# Antibody Fv substitutions against a Bartonella DUF4926 protein

The binder covered a surface made largely of β-strands and their adjoining loops, where exposed hydrophobic side chains lay among glutamates. This surface belongs to the target, a DUF4926 domain-containing protein from an unclassified Bartonella, whose sequence here may represent a single domain. All structures and outcomes below were computed, and none rests on a binding measurement.

Target sequence: MKYKLFDIVVVLEDLETENLQKGERGTIIEIFSNPCIAYEVEFIDDRGVTFKQIPLLPTQISPWSSD

Starting Fv: VH: EVQLVESGGGLVQPGGSLRLSCAASGYSITNSWTNWVRQAPGKGLEWVGRIYPKLAITQYSGKFKGRFTISADTSKNTAYLQMNSLRAEDTAVYYCARSNYRYGYYMEVWGQGTLVTVSS VL: DIQMTQSPSSLSASVGDRVTITCRSSQSISSSNGKNFLEWYQQKPGKAPKLLIYKASYLYSGVPSRFSGSGSGTDFTLTISSLQPEDFATYYCFQNFQGSRTFGQGTKVEIK

The predicted pose of the binder on its target:
């Protein structure tokens, strides 16, 4: 399993049908294993309100790191 | 107008099988969770499971022990609940409901329900 | 599975009364970042349920402001500040935390 609950991740590519852009940060709030590994990712706006919460594949996200 | 309509309910004998349909209109089911919730006569609500069709992700209540399978056909904009090895305690009204990803995971749009009666 | 227990199972109240319904989960349904995975649904006889409150305290669009929710961890409350005749219904809490989801057993509210 590549990511854990509450990991912060970054969208790797624009997801046009989802209206998500490359670089958007989200939080993993659930892990799915059927049929394969996927992650429920929550995205919040400037006010802290959820504007999107969707399953993403491991290949659609990367770890976020604060350098 | 967003709507969900369940169908396929009816009378079935114990041990039998039945497939329920949840036909959606006014939106695409592809990028939304569709839930199944049931309610036995005079009893409370019970979550059965849900599907996210784009990735075919499913989740189930542990109470059903693999007797129920949720699927979807995005070309028909319809989700399904396949129920096998039916028992008397499966008698209930079965609802489908859409979860709204914009405001969290809550079930905001519900169908009218379809009655399944399991009786010899 | 996470068990959800509501109290009371039923109650009777007059129009204008403040009504409080509690819901307790068998384990925490709050995330480490403070999010509460608890919803409240209203159901009238012969009808599908309706969403009232999500994330424990957020009022769903179109729901009257007399409804409010509170709580965290394992203890949650739905409050109707001034009961109206149309609030006759059964109320369910629902945990939407992880894995298998579960409803509380319901609280029937009757208007005197």

Binder residues are marked VH or VL and numbered sequentially along each chain; unmarked residues are the target's. Initially, VH Trp33 and CDR-H2 lay against Phe32 and Pro55. VH Arg50 and VL Arg101 formed salt bridges with Glu30, as did VL Lys35 and VL Lys55 with Glu42. Each mutant was compared with the template, meaning the best design up to that point.

## 1. VH 52, 57 and 58

Combining VH Tyr52 to Lys, Ile57 to Met and Thr58 to Asp gave a large predicted loss. In the template, VH Tyr52 rested on Pro55, VH Ile57 on Phe32 and Pro55, and VH Thr58 hydrogen-bonded to Asn34. The mutant could not be placed reliably. Two new charges beside a hydrophobic patch may have been costly.

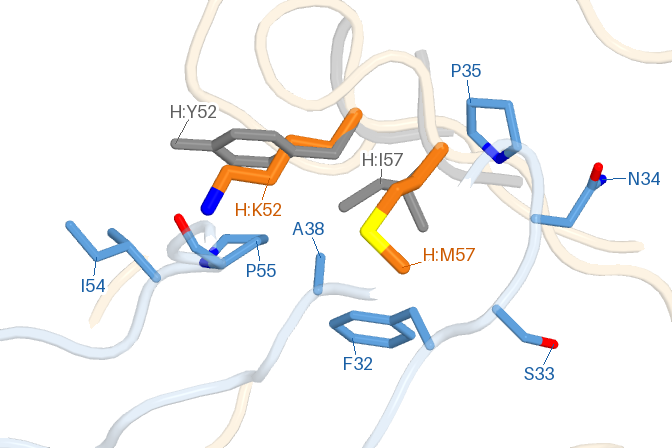
VH Ile57 to Met and Tyr52 to Lys, overlaid on the template's pose near Phe32 and Pro55, with old side chains gray, new ones orange and target residues blue. Only one of the repeated predictions is pictured each time, with dashes for its possible hydrogen bonds; a bond that most other predictions lack is treated as absent in the text.

## 2. VH 33, 57 and 58

With VH Trp33 to Leu, Ile57 to Phe and Thr58 to Tyr, the mutant was far inferior by the score. No dependable binding mode emerged. VH Trp33 and Ile57 had both covered Phe32 and Pro55. Their replacements were also hydrophobic, so shape may have mattered as well as chemistry.

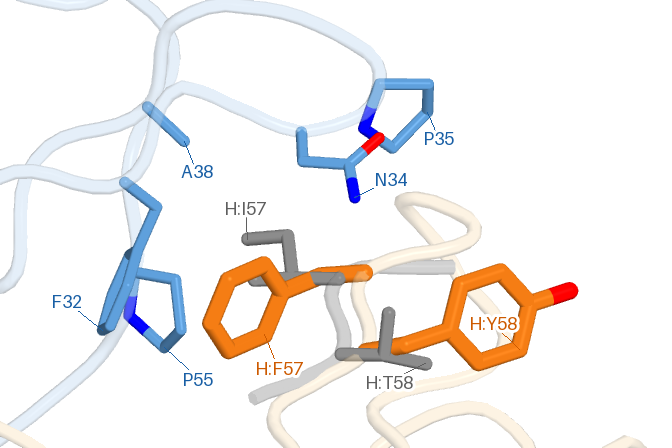
VH Ile57 to Phe and Thr58 to Tyr beside Phe32, Asn34 and Pro55.

## 3. VH 52 and 57

A large predicted loss followed VH Tyr52 to His with Ile57 to Leu. Both original side chains had lain on Pro55, and the mutant's placement was uncertain. Histidine offers a smaller, more polar ring and leucine branches differently from isoleucine, so either could have spoiled a close fit.

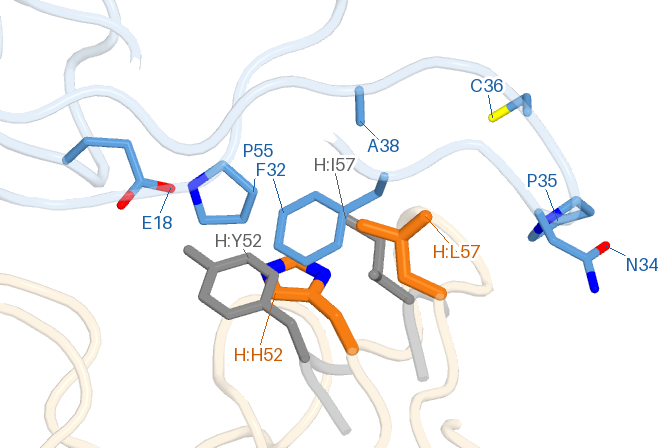
VH Ile57 to Leu and Tyr52 to His near Phe32 and Pro55.

## 4. VH 57 and 102

VH Ile57 to Phe, paired with VH Arg102 to Leu, proved far inferior by the score. Removing the arginine eliminated a positive charge close to Lys52, yet no trustworthy complex resulted. Every mutant so far had replaced VH Ile57, which suggested a sensitive position, although it was never changed alone.

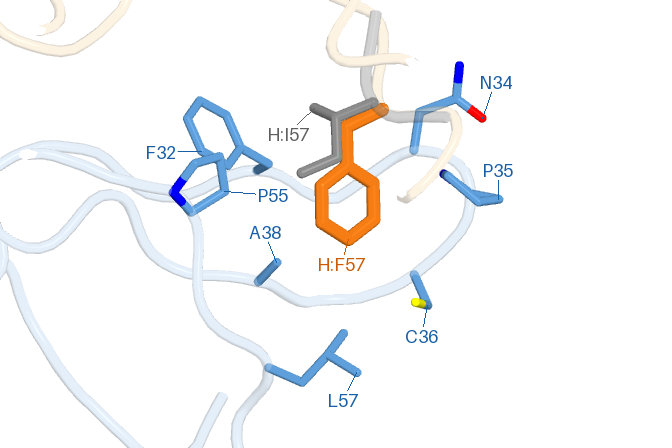
VH Ile57 to Phe among Phe32, Ala38 and Pro55.

## 5. VH 105, VL 31 and VL 98

VH Tyr105 to Ile, VL Ser31 to Tyr and VL Gln98 to Ser left the score essentially unchanged. The isoleucine gave up packing on Ile29 and only brushed Gln53, while the serine lost Leu5. Meanwhile, VL Tyr31 kept Phe6, covered Ile29 and hydrogen-bonded to its backbone, and VL Phe37 also reached Ile29. These shifts may have cancelled out, and the template was kept.

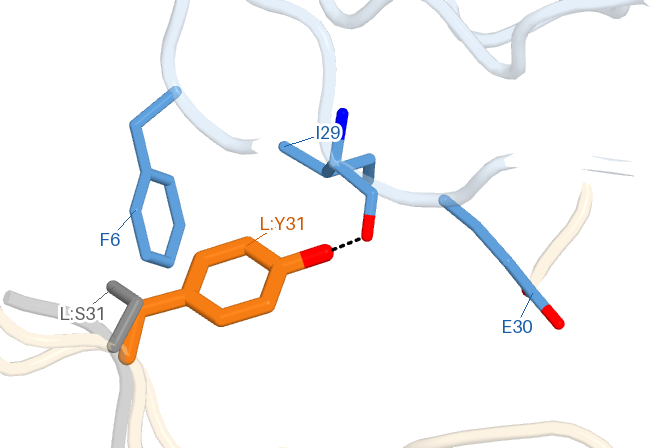
VL Ser31 to Tyr next to Phe6, Ile29 and Glu30.

## 6. VH 101 and VL 98

VH Tyr101 to Trp together with VL Gln98 to Ile produced a predicted gain and became the template. The new side chains explained little: the tryptophan only grazed Lys52 and Ile54, and the isoleucine traded packing on Leu5 for glancing contact with Leu5, Ile29 and Glu30.

The benefit may have been indirect. VH Ala56 now met Pro35, VL Ser32 met Phe6, and VL Asn33 hydrogen-bonded to Glu42, which lost its salt bridge with VL Lys35.

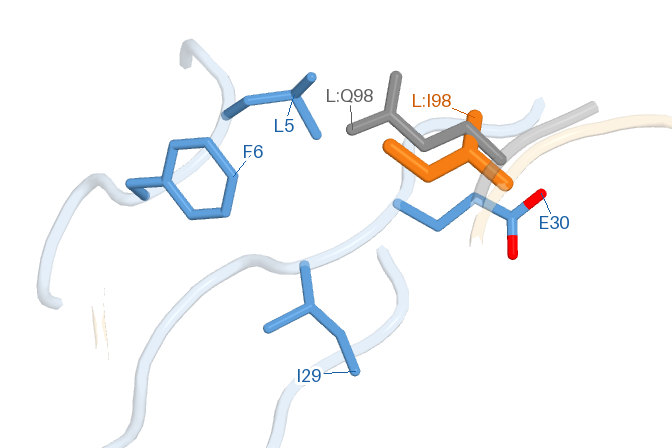
VL Gln98 to Ile near Leu5, Ile29 and Glu30.

## 7. VH 101, VH 104 and VL 35

The mutant carrying VH Trp101 to Gln, VH Gly104 to Thr and VL Lys35 to Tyr was far inferior by the score. Both CDR-H3 replacements merely skimmed Gln53, and the tyrosine kept the lysine's hydrogen bond to the Gly48 backbone. However, VL Lys55 lost its bonds to Glu42 and Gln53, and VL Ser32 left Phe6, suggesting that the VL side of the interface had shifted.

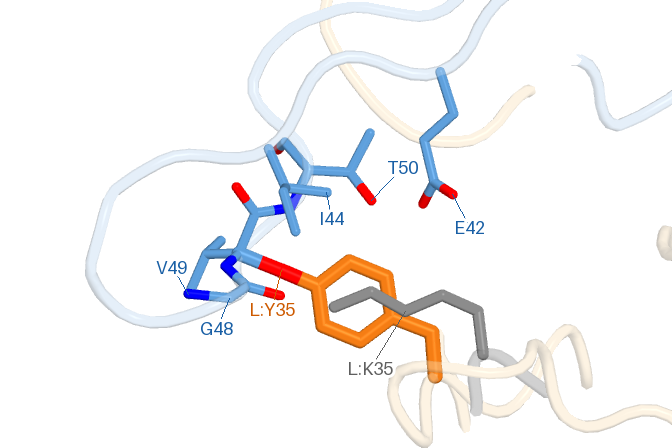
VL Lys35 to Tyr beside Glu42, Gly48 and Thr50.

## 8. VL 37 and 98

VL Phe37 to Ile plus VL Ile98 to Arg brought a predicted loss. The phenylalanine had rested on Ile29, but the shorter isoleucine made no lasting contact. The arginine grazed Leu5 and did not pair with Glu30. VH Thr58 gained a backbone bond to Asn34, but this apparently did not offset VL Lys55 losing Glu42 and Thr50, or VH Ala56 leaving Pro35.

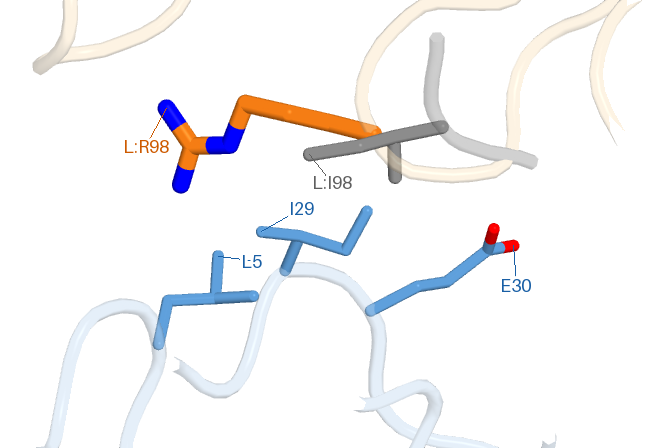
VL Ile98 to Arg near Leu5, Ile29 and Glu30.

## 9. VH 105 and VL 31

VH Tyr105 to Arg and VL Ser31 to Asp made no appreciable difference to the score. The arginine exchanged packing on Gln53 for salt bridges with Glu30 and Glu40, and the CDR-H3 backbone gained hydrogen bonds to Gln53. The aspartate found no stable partner, while VL Ser32 lost Phe6 and VL Asn33 lost Glu42. Added salt bridges thus came without a net benefit, and the template stood.

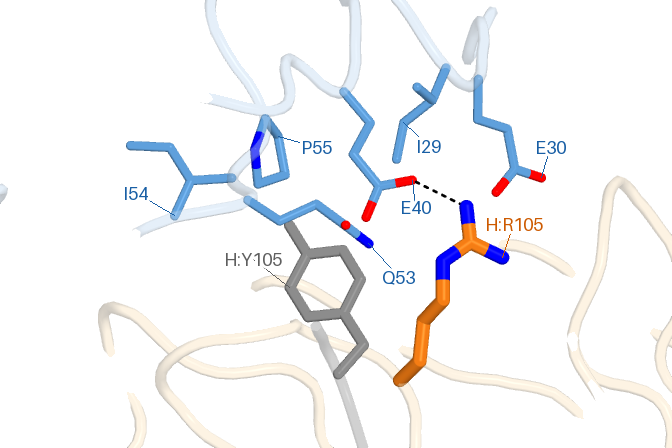
VH Tyr105 to Arg with Glu30, Glu40 and Gln53.

## 10. VH 33 and 50

Substituting VH Trp33 to Ile and Arg50 to Gly caused a large predicted loss. The complex could no longer be modelled with confidence. The pair removed both a broad ring over Phe32 and Pro55 and a countercharge for Glu30, and either could have been responsible.

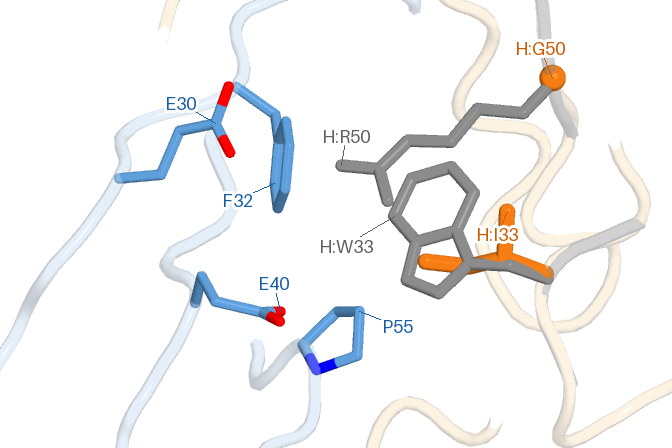
VH Trp33 to Ile and Arg50 to Gly, overlaid on the template's pose near Glu30, Phe32 and Pro55.

## 11. VH 52 and 104

VH Tyr52 to Asp with VH Gly104 to His was far inferior by the score. Its orientation on the target was unresolved. Aspartate cannot supply the flat face that tyrosine had laid on Pro55, and histidine may have crowded a loop where glycine had passed close to Gln53.

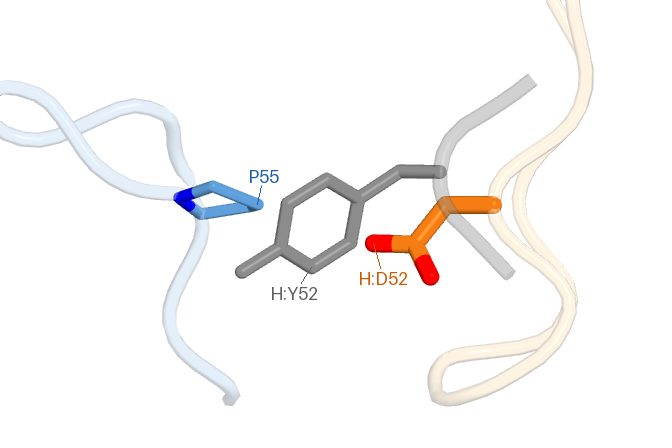
VH Tyr52 to Asp beside Pro55.

## 12. VH 55 and VL 35

A predicted gain came from VH Leu55 to Phe with VL Lys35 to Asn, and both were carried forward. Phenylalanine covered Pro55 and Leu57 as leucine had, perhaps more fully. Asparagine replaced a hydrogen bond to the Gly48 backbone with bonds to Glu42 and Thr50, partners well suited to its short amide. Either substitution could have outweighed the loss of VH Thr58's bond to Asn34.

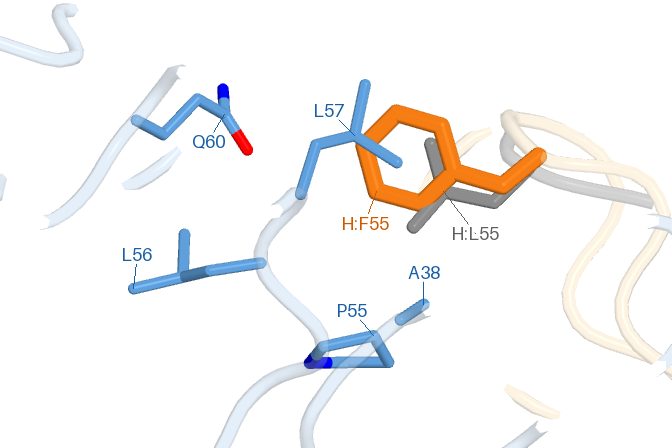
VH Leu55 to Phe next to Pro55 and Leu57.

## 13. VH 55, VH 104 and VL 97

VH Phe55 to Met, VH Gly104 to Pro and VL Phe97 to Ile led to a large predicted loss. Methionine retained Pro55 and Leu57 and added Leu56, while VL Ile97 remained marginal to Glu30. Proline lost the glycine's light contact with Glu40 and Gln53. Although VH Thr58 regained Asn34, VL Phe37 left Ile29 and VL Lys55 left Thr50. Threonine, histidine and proline at VH 104 had all accompanied large losses, hinting that the loop needed glycine's small size or flexibility.

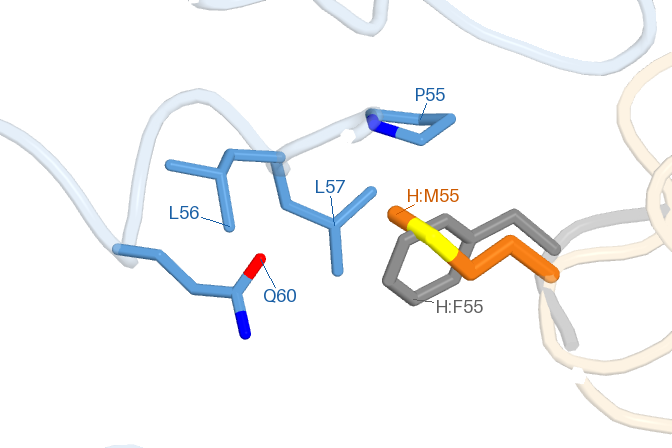
VH Phe55 to Met beside Pro55, Leu56 and Leu57.

## 14. VH 99, VL 31 and VL 37

With VH Ser99 to Thr, VL Ser31 to Asp and VL Phe37 to His, the mutant was superior by the score and replaced the template. The contacts did not explain why. Neither residue at VH 99 engaged the target steadily. The aspartate packed against Ile29 but put a negative charge near Glu42, to which the serine had hydrogen-bonded. Histidine exchanged packing on Ile29 for faint contact with Ile29, Glu42 and Gln53.

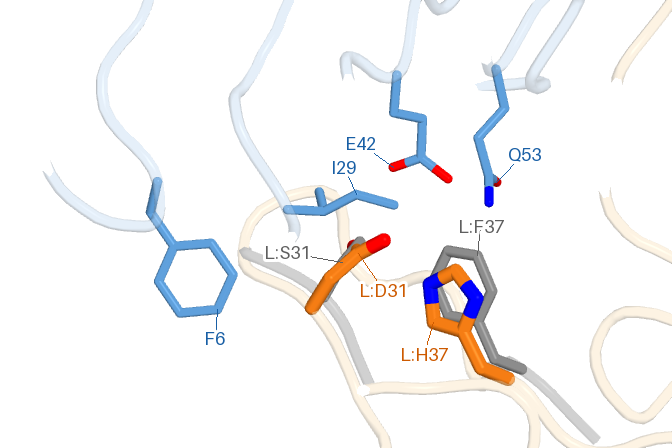
VL Ser31 to Asp and Phe37 to His near Ile29, Glu42 and Gln53.

## 15. VH 52 and 103

VH Tyr52 to Trp and Tyr103 to Asp scored about level with the template, which was retained. Tryptophan kept Pro55 and added Ile54, consistent with this site accepting a large aromatic ring. Aspartate lost packing on Phe51 but preserved the backbone pairing with Gln53, while VH Arg102 lost its backbone bond to Lys52. The two substitutions may have offset each other.

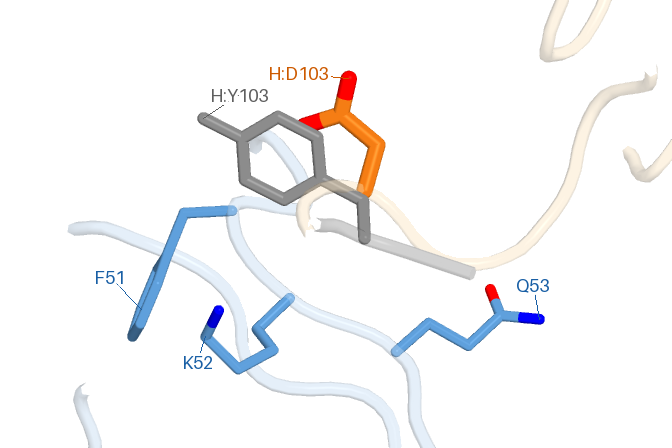
VH Tyr103 to Asp alongside Phe51, Lys52 and Gln53.

## The best design and the target's preferences

Mutant 14 was the best overall, far superior to the start by the score and with a confidently predicted interface. It carried VH Leu55 to Phe, Ser99 to Thr and Tyr101 to Trp, plus VL Ser31 to Asp, Lys35 to Asn, Phe37 to His and Gln98 to Ile.

Final Fv: VH: EVQLVESGGGLVQPGGSLRLSCAASGYSITNSWTNWVRQAPGKGLEWVGRIYPKFAITQYSGKFKGRFTISADTSKNTAYLQMNSLRAEDTAVYYCARTNWRYGYYMEVWGQGTLVTVSS VL: DIQMTQSPSSLSASVGDRVTITCRSSQSISDSNGNNHLEWYQQKPGKAPKLLIYKASYLYSGVPSRFSGSGSGTDFTLTISSLQPEDFATYYCFQNFIGSRTFGQGTKVEIK

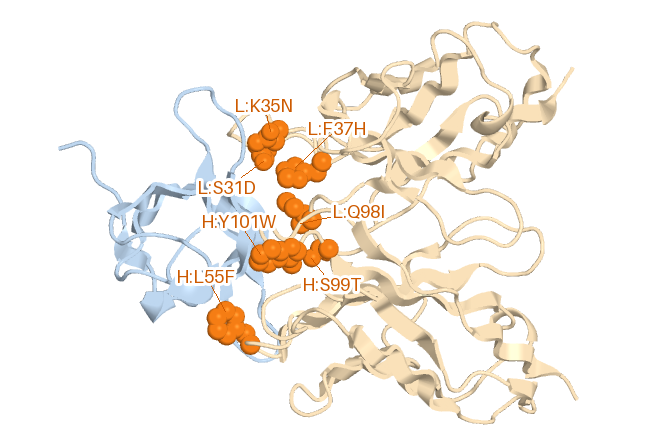
The final complex, with the target pale blue, the binder pale orange and side chains differing from the start as orange spheres.

Since no substitution was tested alone, these preferences are inferences. The predictions favored a fitted hydrophobic cover for Phe32, Pro55 and Leu57: tryptophan at VH 33, a large aromatic at VH 52, phenylalanine at VH 55 and isoleucine at VH 57. Around Glu30 they favored keeping arginines at VH 50 and VL 101. Around Glu42 and Thr50 they favored hydrogen-bond donors, namely VL Asn33, Asn35 and Lys55. The CDR-H3 backbone paired with Lys52 and Gln53, while VH 105 and VL 31 accepted varied side chains.

The predictions argued against shrinking VH Trp33, replacing VH Ile57 or Gly104, putting charged or small polar residues at VH 52, and disturbing the polar contacts of VL Lys55.